# An antibody Fv against CcmA

The target was the cell shape determination protein CcmA from Candidatus Lambdaproteobacteria.

Target sequence: MGSIKTTSFLSENLELKGTLKLEGGIRIDGTIEGSIESRSTIYLGESAKVLGTIVTENLVSSGSIIGQITALETVRIKTPGHFKGEVTAGNLVIDEKVFFDGNCRLSSPKQIEPPKLNHPKPARKAIAERD

Starting Fv, with each chain numbered sequentially: VH: QVQLQQSGAELARPGASVKLSCKASGYTSTDAVIQWLKQRPGQGLEWIGAILVSHGITKFTQKFKDKATLTADKSSTTAYMQLSSLASEDSAVYYCARYNLGDQATNYWGQGTTLTVSS VL: QAVVTQESALTTSPGETVTLTCRSSTGAVTDGNNVNWVQEKPDHLFTGLIGGTSDRAPGVPARFSGSLIGDKAALIITGAQTEDEAIYFCALKIGKERVFGGGTKLTVL

Co-folded model of the target and the binder:
């Protein structure tokens, strides 16, 4: 718990073509064409665009991904995330108002929320939640 | 059919390190995950951690994250667990077990490796 | 710390149906716990029987089935055989870890 790995940050105006490998967590707001491999958690911000392959322990994304995700533990696609491709993971969590077009193979299906057609009614208490 | 072959029994002194191996044979896939477990005499099974063989991505129980190091050689389909700073409580039978990521049904076990730590 | 609890011992007879249960201290057992059942026979021979709560591993006899019953996971052996005498462990995924129960020794008379 108290031994969180060092977090790296790639800004929204950064564009990388190639391979990114790291031990710790990373926050990406920029554009990556290629592959990303982390032994911890990859965070993709809303402006992030990834074309290619992601391999990680955990992925949390509000950004746009086209390609393949392999996660030993969890993939979470948060609003307003966009995903097209294939996911192989321990589990998959898809929040409301997320575009998900693809296939998944999961080891823990209970933690998957079914893909939902666009329907706007999650937040009666949305005013109280500032995130 | 996947079979797991573990390395032979180990005898070690306190403070030493040991490296145990787990080789998958027969059928293999890029989604293979090797889990490691500890069983002390008269006690149940403890889950240590797991490694995605293809890329070396790992996860651990908090108890073992500073005791165990997991590695893999995907070309030989072999996973390794190194135990450091050995103490008497590390004496146990250690198992590897394999599942495929994204598969709920399969769970193949090795035969176990006995580690004895004696002063 | 999560604790997974199983019956310590059960006795059955050939041809009978026996149910082994698996309870979690963290609450009701669900499909998200990805329940695994593993059989241990003499000389530390471990065989995975059930994963994902109810999915039988390849080669496992059909008499073994897994389910959720109430707040617990269950391994049901329908028509027990003498060779089913063994210790049975359940394991639950809790967070990113697997937590094993203490095992149930099944005696088949």
């Amino acid at each position: 718990m108290g031994s969180i790995k060092t977090t790296s940050f790639l800004s929204e105006n950064l564009e990388l073509k190639g391979t990114l490998k790291l031990e710790g967590g990373i926050r990406i707001d920029g554009t990556i064409e290629g592959s990303i491999e982390s032994r911890s958690t990859i965070y993709l911000g809303e402006s992030a665009k990834v074309l290619g392959t992601i391999v990680t322990e955990n992925l949390v994304s509000s950004g746009s991904i086209i390609g393949q995700i392999t996660a030993l533990e969890t993939v979470r696609i948060k609003t307003p995330g966009h995903f097209k491709g294939e996911v192989t993971a321990g589990n998959l969590v898809i929040d409301e108002k997320v575009f998900f077009d693809g296939n998944c193979r999961l080891s823990s299906p209970k933690q998957i929320e079914p893909p939902k057609l666009n329907h706007p009614k999650p937040a009666r208490k949305a005013i109280a939640e500032r995130d | 059919q996947v079979q797991l072959q573990q390395s032979g029994a180990e005898l070690a002194r306190p403070g030493a390190s040991v490296k145990l191996s787990c080789k998958a044979s027969g059928y293999t896939s890029t989604d293979a995950v090797i889990q490691w477990l500890k069983q002390r005499p008269g006690q149940g099974l403890e889950w240590i951690g797991a490694i995605l063989v293809s890329h070396g991505i790992t996860k651990f129980t908090q108890k073992f994250k500073d005791k165990a190091t997991l590695t893999a050689d995907k070309s030989s389909t072999t996973a390794y667990m190194q135990l450091s700073s050995l103490a008497s409580e590390d004496s146990a039978v250690y198992y590897c077990a394999r599942y495929n990521l994204g598969d709920q049904a399969t769970n193949y076990w090795g035969q176990g490796t006995t580690l004895t730590v004696s002063s | 710390q999560a604790v997974v609890t199983q019956e310590s011992a059960l006795t059955t007879s050939p041809g009978e149906t026996v149910t082994l249960t698996c309870r979690s201290s963290t609450g009701a057992v669900t499909d998200g716990n990805n329940v695994n059942w593993v059989q241990e026979k003499p000389d530390h021979l471990f065989t995975g029987l059930i994963g994902g709560t109810s999915d039988r591993a390849p080669g496992v006899p059909a008499r073994f089935s897994g389910s959720l019953i109430g707040d617990k996971a269950a391994l049901i052996i329908t028509g027990a055989q003498t060779e089913d005498e063994a210790i049975y462990f359940c394991a639950l995924k809790i967070g990113k870890e697997r937590v094993f129960g203490g095992g149930t020794k099944l005696t088949v008379l």

All structures and binding changes here came from a computational model judging predicted interfaces, not from measurements.

## CDR-H3 and the surrounding loops

The first candidate put proline in place of VH Gln104, for a predicted gain. Both side chains rested against target Ser107, and VH Ile57 now also reached target Thr56. Proline restricts the backbone, so it may have steadied CDR-H3 in a useful shape. This candidate became the template, the design on which further substitutions were made.

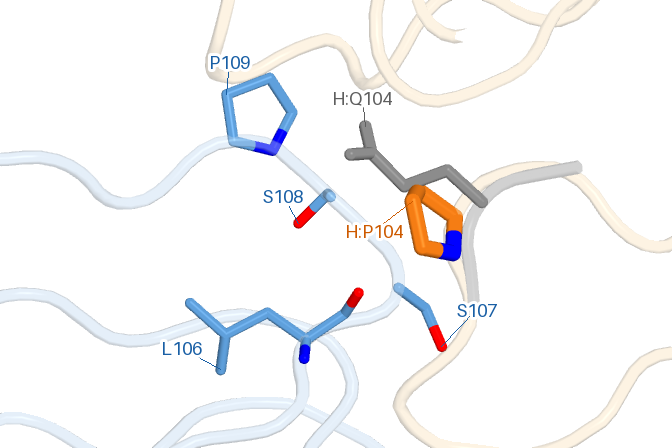
Proline (new, orange) in place of VH Gln104 (old, gray), beside target Leu106 to Pro109 (blue). Throughout, dashed lines are the polar contacts of just the one model drawn; the text counts only contacts that most of the models share.

Next came arginine in place of VH Ile57, tryptophan in place of VH Leu101 and proline in place of VL Asp31. Predicted affinity fell sharply, and the model could not place the Fv reliably. Ile57 had lain against target Arg39, Val55, Thr56, Glu57 and Leu72; Leu101 against target Leu72, Thr88 and Ala89; and Asp31 against target Pro109. Larger side chains may have crowded the two hydrophobic contacts, though no single substitution could be blamed.

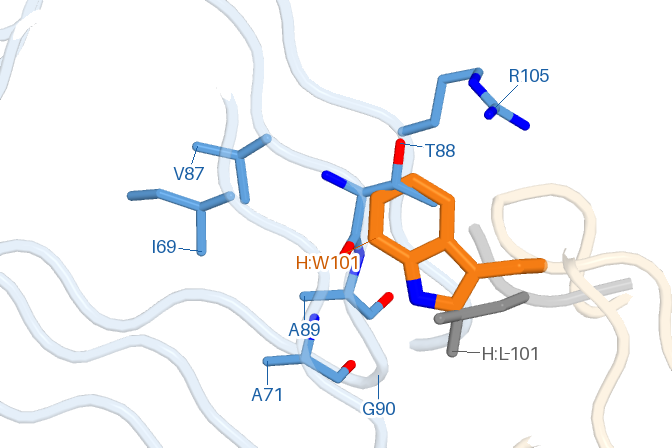
Tryptophan in place of VH Leu101, overlaid on the earlier pose near target Thr88, Ala89 and Arg105.

Phenylalanine in place of VH Leu101, on its own, brought a large predicted loss. Again no dependable binding arrangement emerged. Since phenylalanine is also hydrophobic, the likely problem was shape: space that suited a branched leucine beside target Leu72, Thr88 and Ala89 may not have admitted a rigid ring. The same reasoning would apply to tryptophan.

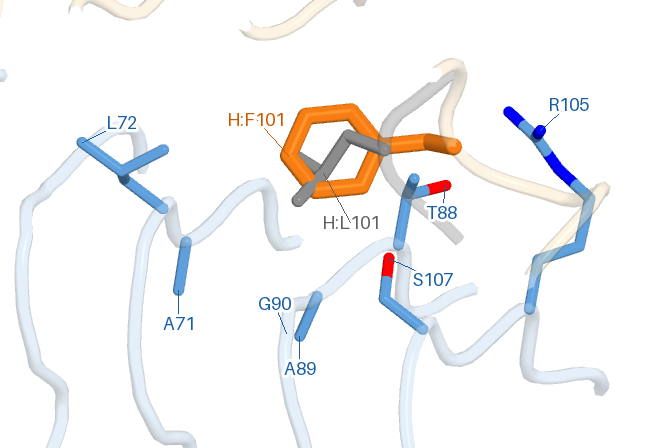
Phenylalanine in place of VH Leu101, overlaid on the earlier pose near target Leu72, Thr88 and Ala89.

A candidate with aspartate in place of VH Thr58, asparagine in place of VH Gly102 and methionine in place of VH Asp103 came out far behind in the prediction. Its position on the target was uncertain. Thr58 and Asp103 had only grazed the target, whereas the Gly102 backbone had hydrogen-bonded to target Leu106 and Ser107. Glycine permits close approaches and unusual backbone angles, making its replacement a plausible, unproven cause.

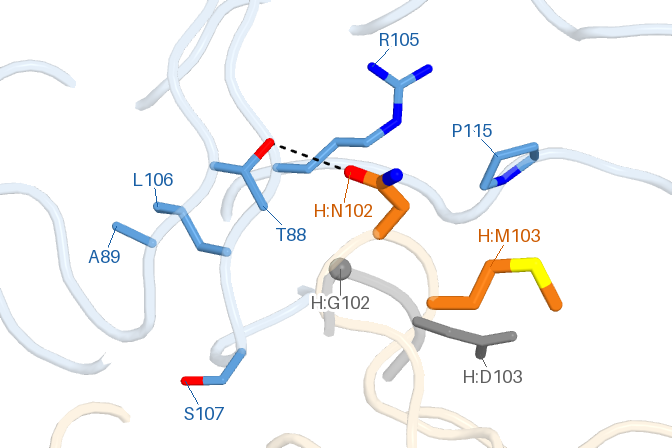
Asparagine and methionine in place of VH Gly102 and Asp103, near target Arg105, Leu106 and Ser107.

Tyrosines in place of VH Gly102 and VH Pro104, with isoleucine in place of VL Asn34, were predicted to be very harmful. The model found no convincing complex. The original residues had together followed target Leu106 to Ser108, with Asn34 against Ser108. Bulky rings could have pushed CDR-H3 off this stretch, while isoleucine removed a polar group beside a serine.

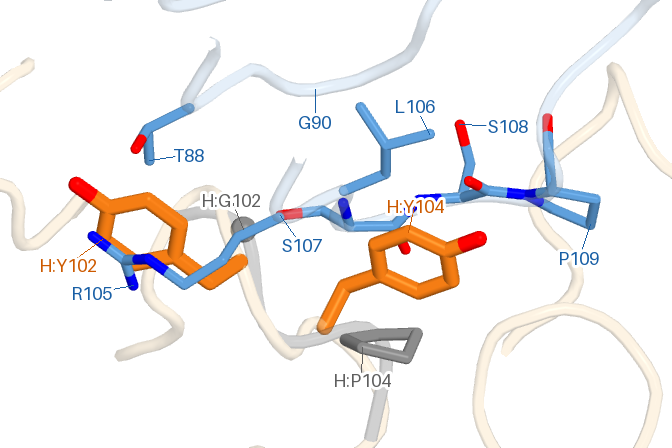
Tyrosines in place of VH Gly102 and Pro104, overlaid on the earlier pose along target Arg105 to Pro109.

## Around CDR-H1 and CDR-H3

Lysine in place of VH Tyr99 left predicted affinity about the same. The tyrosine had only brushed target Leu72 and Ser107, and the lysine made no lasting contact, suggesting that the ring contributed little directly. The template was kept.

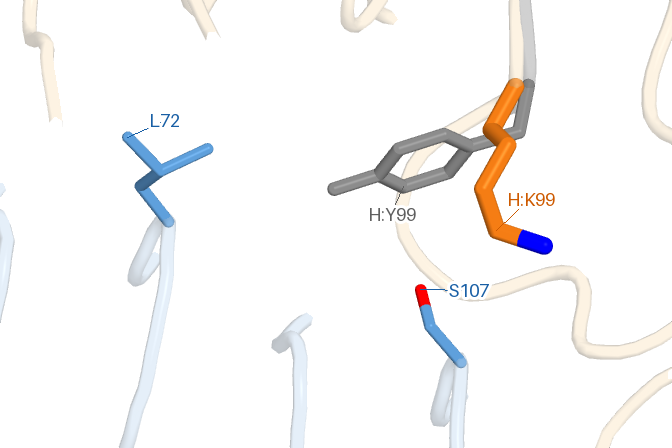
Lysine in place of VH Tyr99, with target Leu72 and Ser107.

With leucine in place of VH Ala32, the candidate was inferior by the score. Neither residue steadily touched the target, but VH Ile57 lost its contact with target Thr56. The effect was presumably indirect, with the larger side chain perhaps disturbing how the heavy-chain loops fitted together.

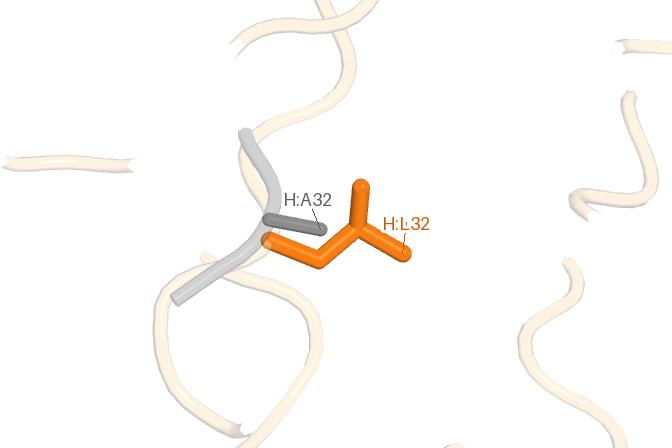
Leucine in place of VH Ala32, with the old binder overlaid on the new pose and no target residue close enough to draw.

Threonine in place of VH Asp103 was predicted to be harmless, without offering a gain. Aspartate had skimmed target Leu106 and Ser107. Threonine formed a backbone hydrogen bond to Ser107, but VH Pro104 no longer rested on that serine. The changes may have offset each other, and the template retained aspartate.

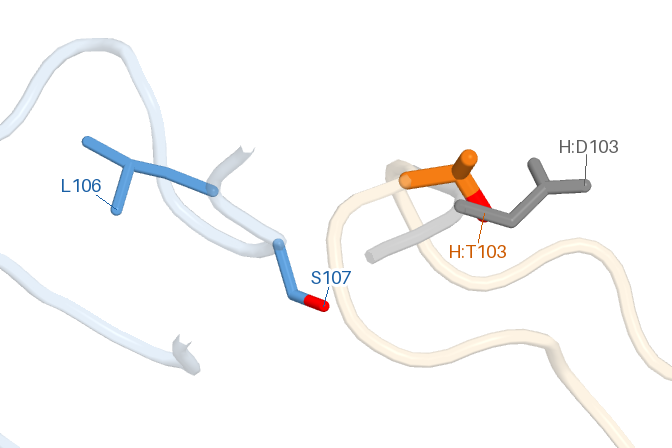
Threonine in place of VH Asp103, beside target Leu106 and Ser107.

The next candidate combined phenylalanine in place of VH Leu101, asparagine in place of VL Gly32 and glutamate in place of VL Lys96. The predicted loss was large, with no trustworthy placement of the Fv. Gly32 had been only marginally in touch with target Gln111, but Lys96 had formed a salt bridge with target Glu57 and leaned on target Glu73. Glutamate there would be expected to repel both. Still, phenylalanine had been damaging enough alone, so the cost of reversing the charge could not be separated.

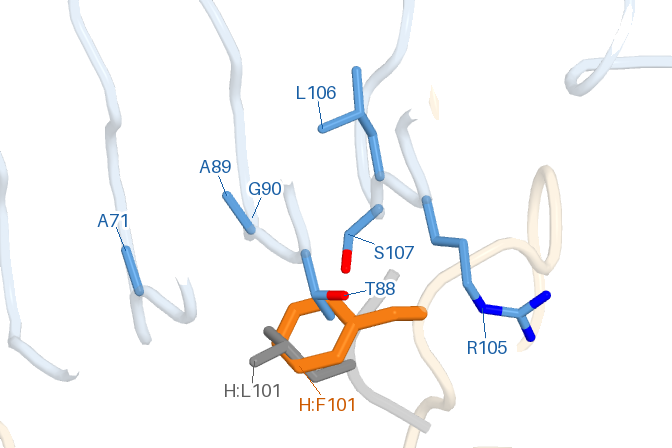
Phenylalanine in place of VH Leu101, near target Thr88, Ala89 and Arg105.

## The rim of the interface

Asparagine in place of VH Asp31, threonine in place of VL Asp31 and lysine in place of VL Asp55 came out ahead in the prediction. The VH substitution gave up a salt bridge with target Arg105 for slight contact with target Thr70 and Thr88. VL Thr31 swapped the aspartate's firmer contact on target Pro109 for glancing ones with Ser108, Pro109, Lys110 and Ile112. VL position 55 had no steady contact in either form.

These contacts did not explain the gain. Shedding negative charge might have suited a site containing Glu57, Glu73 and Glu113, but no substitution was tested alone. All three were carried forward as the new template.

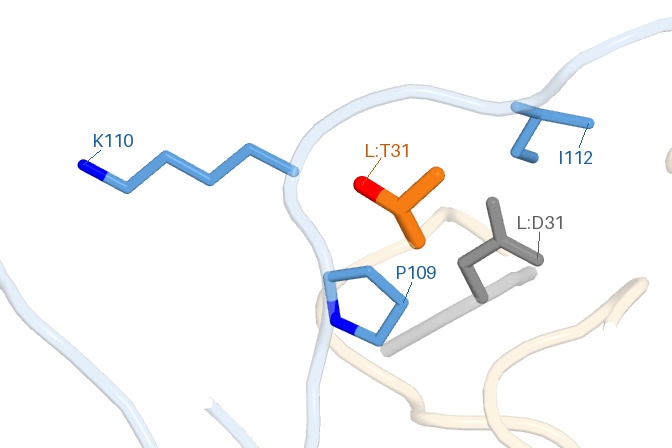
Threonine in place of VL Asp31, near target Pro109, Lys110 and Ile112.

Alanine in place of VH Thr58 made no appreciable difference to predicted affinity. Both residues sat at the fringe of target Glu57 and Leu72, so the threonine hydroxyl seemed dispensable. A hydrogen bond appeared between VL Asn34 and the backbone of target Ser107, but the substitution was not adopted.

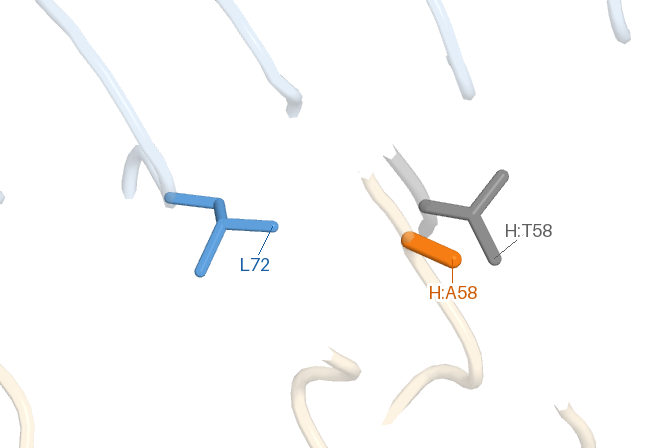
Alanine in place of VH Thr58, near target Leu72.

Lysine in place of VH Tyr99, tried on this template, came out level in the prediction. The faint contacts with target Leu72 and Ser107 disappeared again, this time along with the backbone hydrogen bond between VH Gly102 and target Leu106. That particular bond was apparently not essential. Tyrosine stayed.

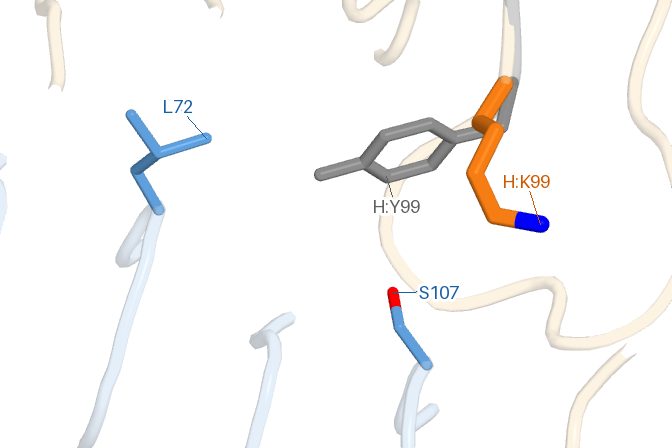
Lysine in place of VH Tyr99, shown with target Leu72 and Ser107.

## Contacts across VH and VL

Arginine in place of VH Pro104, serine in place of VL Gly52 and arginine in place of VL Gly95 made a candidate far inferior by the score. Arg104 kept proline's contact with target Ser107 but lost the one with target Pro109, and Arg95, like the glycine, only grazed target Glu73. VL Ser52 and Asn34 gained hydrogen bonds to the Ser107 backbone, and VL Thr31 settled against Pro109.

However, the Fv shifted, separating VH Ile57 from target Val55 and breaking the bond between VH Gly102 and target Leu106. The new contacts seemingly could not compensate for a poorer overall fit.

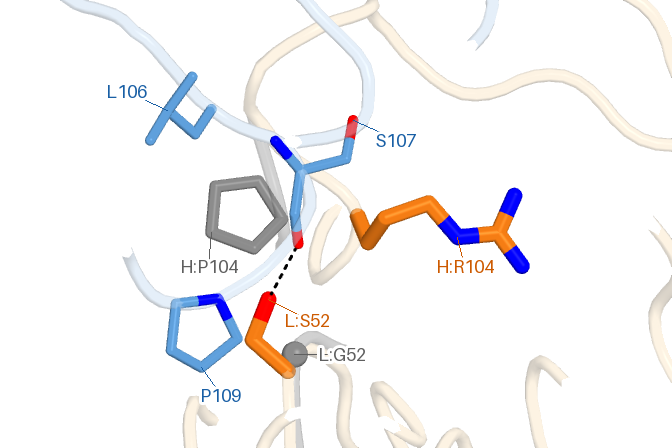
Arginine in place of VH Pro104 and serine in place of VL Gly52, near target Leu106, Ser107 and Pro109.

With glutamates in place of VH Ile57 and VL Asn34, and methionine in place of VL Lys96, predicted affinity fell steeply. The model settled on no credible complex. The candidate put an acid in the hydrophobic contact beside target Glu57, added another beside target Ser108, and removed the lysine's salt bridge to Glu57. Charge repulsion and lost packing were both plausible contributors.

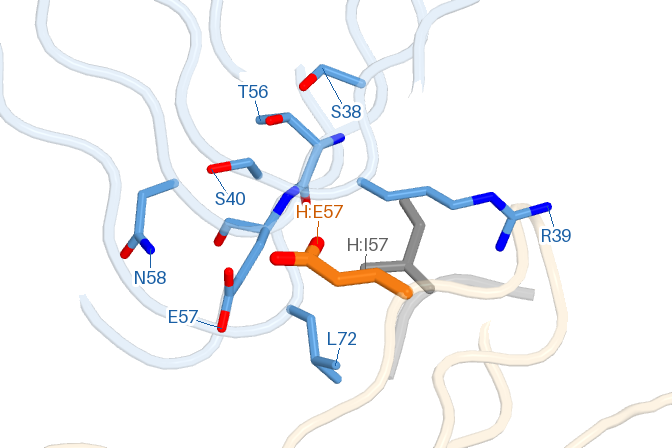
Glutamate in place of VH Ile57, overlaid on the earlier pose near target Arg39, Glu57 and Leu72.

Methionine in place of VH Val33, isoleucine in place of VH Pro104 and leucine in place of VL Ser54 produced a large predicted loss. Met33 still lay against target Leu72, now joined by VH Leu52, and VL Asn34 gained a hydrogen bond to the backbone of target Ser107. But Ile104 held Ser107 without target Pro109, VL Leu54 lost the serine's light touch on target Ile112 and Glu113, and VH Ile57 parted from target Glu57. Losing proline may have mattered, though the substitutions were not separated.

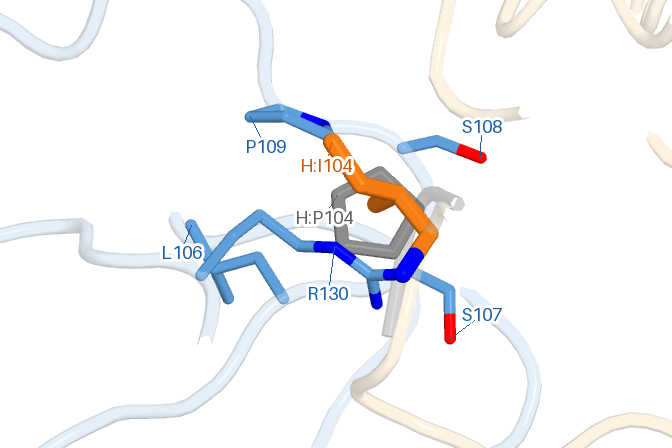
Isoleucine in place of VH Pro104, beside target Leu106 to Pro109.

## The whole interface

The best design, confidently modelled and ahead of the start in the prediction, carried VH Asn31, VH Pro104, VL Thr31 and VL Lys55.

Final Fv: VH: QVQLQQSGAELARPGASVKLSCKASGYTSTNAVIQWLKQRPGQGLEWIGAILVSHGITKFTQKFKDKATLTADKSSTTAYMQLSSLASEDSAVYYCARYNLGDPATNYWGQGTTLTVSS VL: QAVVTQESALTTSPGETVTLTCRSSTGAVTTGNNVNWVQEKPDHLFTGLIGGTSKRAPGVPARFSGSLIGDKAALIITGAQTEDEAIYFCALKIGKERVFGGGTKLTVL

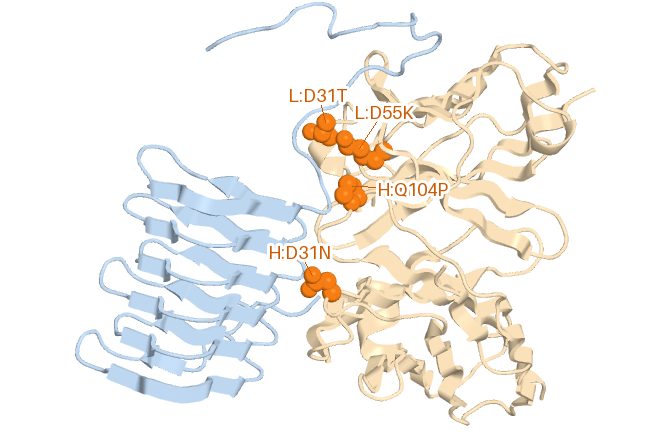
The final complex, with the target pale blue, the Fv pale orange and the substituted side chains as orange spheres.

The predictions favored aliphatic side chains around target Leu72: VH Val33, VH Ile57 extending toward Val55 and Thr56, and VH Leu101 toward Thr88 and Ala89. Along target Leu106 to Pro109, they favored a compact CDR-H3, with VH Gly102 offering its backbone and VH Pro104 its ring, beside polar VL Asn34. The modelled interface met target Glu57 with VL Lys96, and Glu73 with VH Lys59 and VL Lys93, suggesting that positive charge belonged there. VH His55 and Gly56 hydrogen-bonded to target Arg39, while VL Thr53 and Leu68 covered target Ile112 and VL Thr78 met Leu117, though these positions were never varied.

VH positions 58, 99 and 103 tolerated some change, and the salt bridge to target Arg105 was expendable. The predictions argued most clearly against an aromatic ring at VH 101 and added bulk at VH 32. More tentatively, since the evidence came from combined substitutions, they disfavored replacing VH Gly102 or Pro104 and bringing acids near the target's glutamates.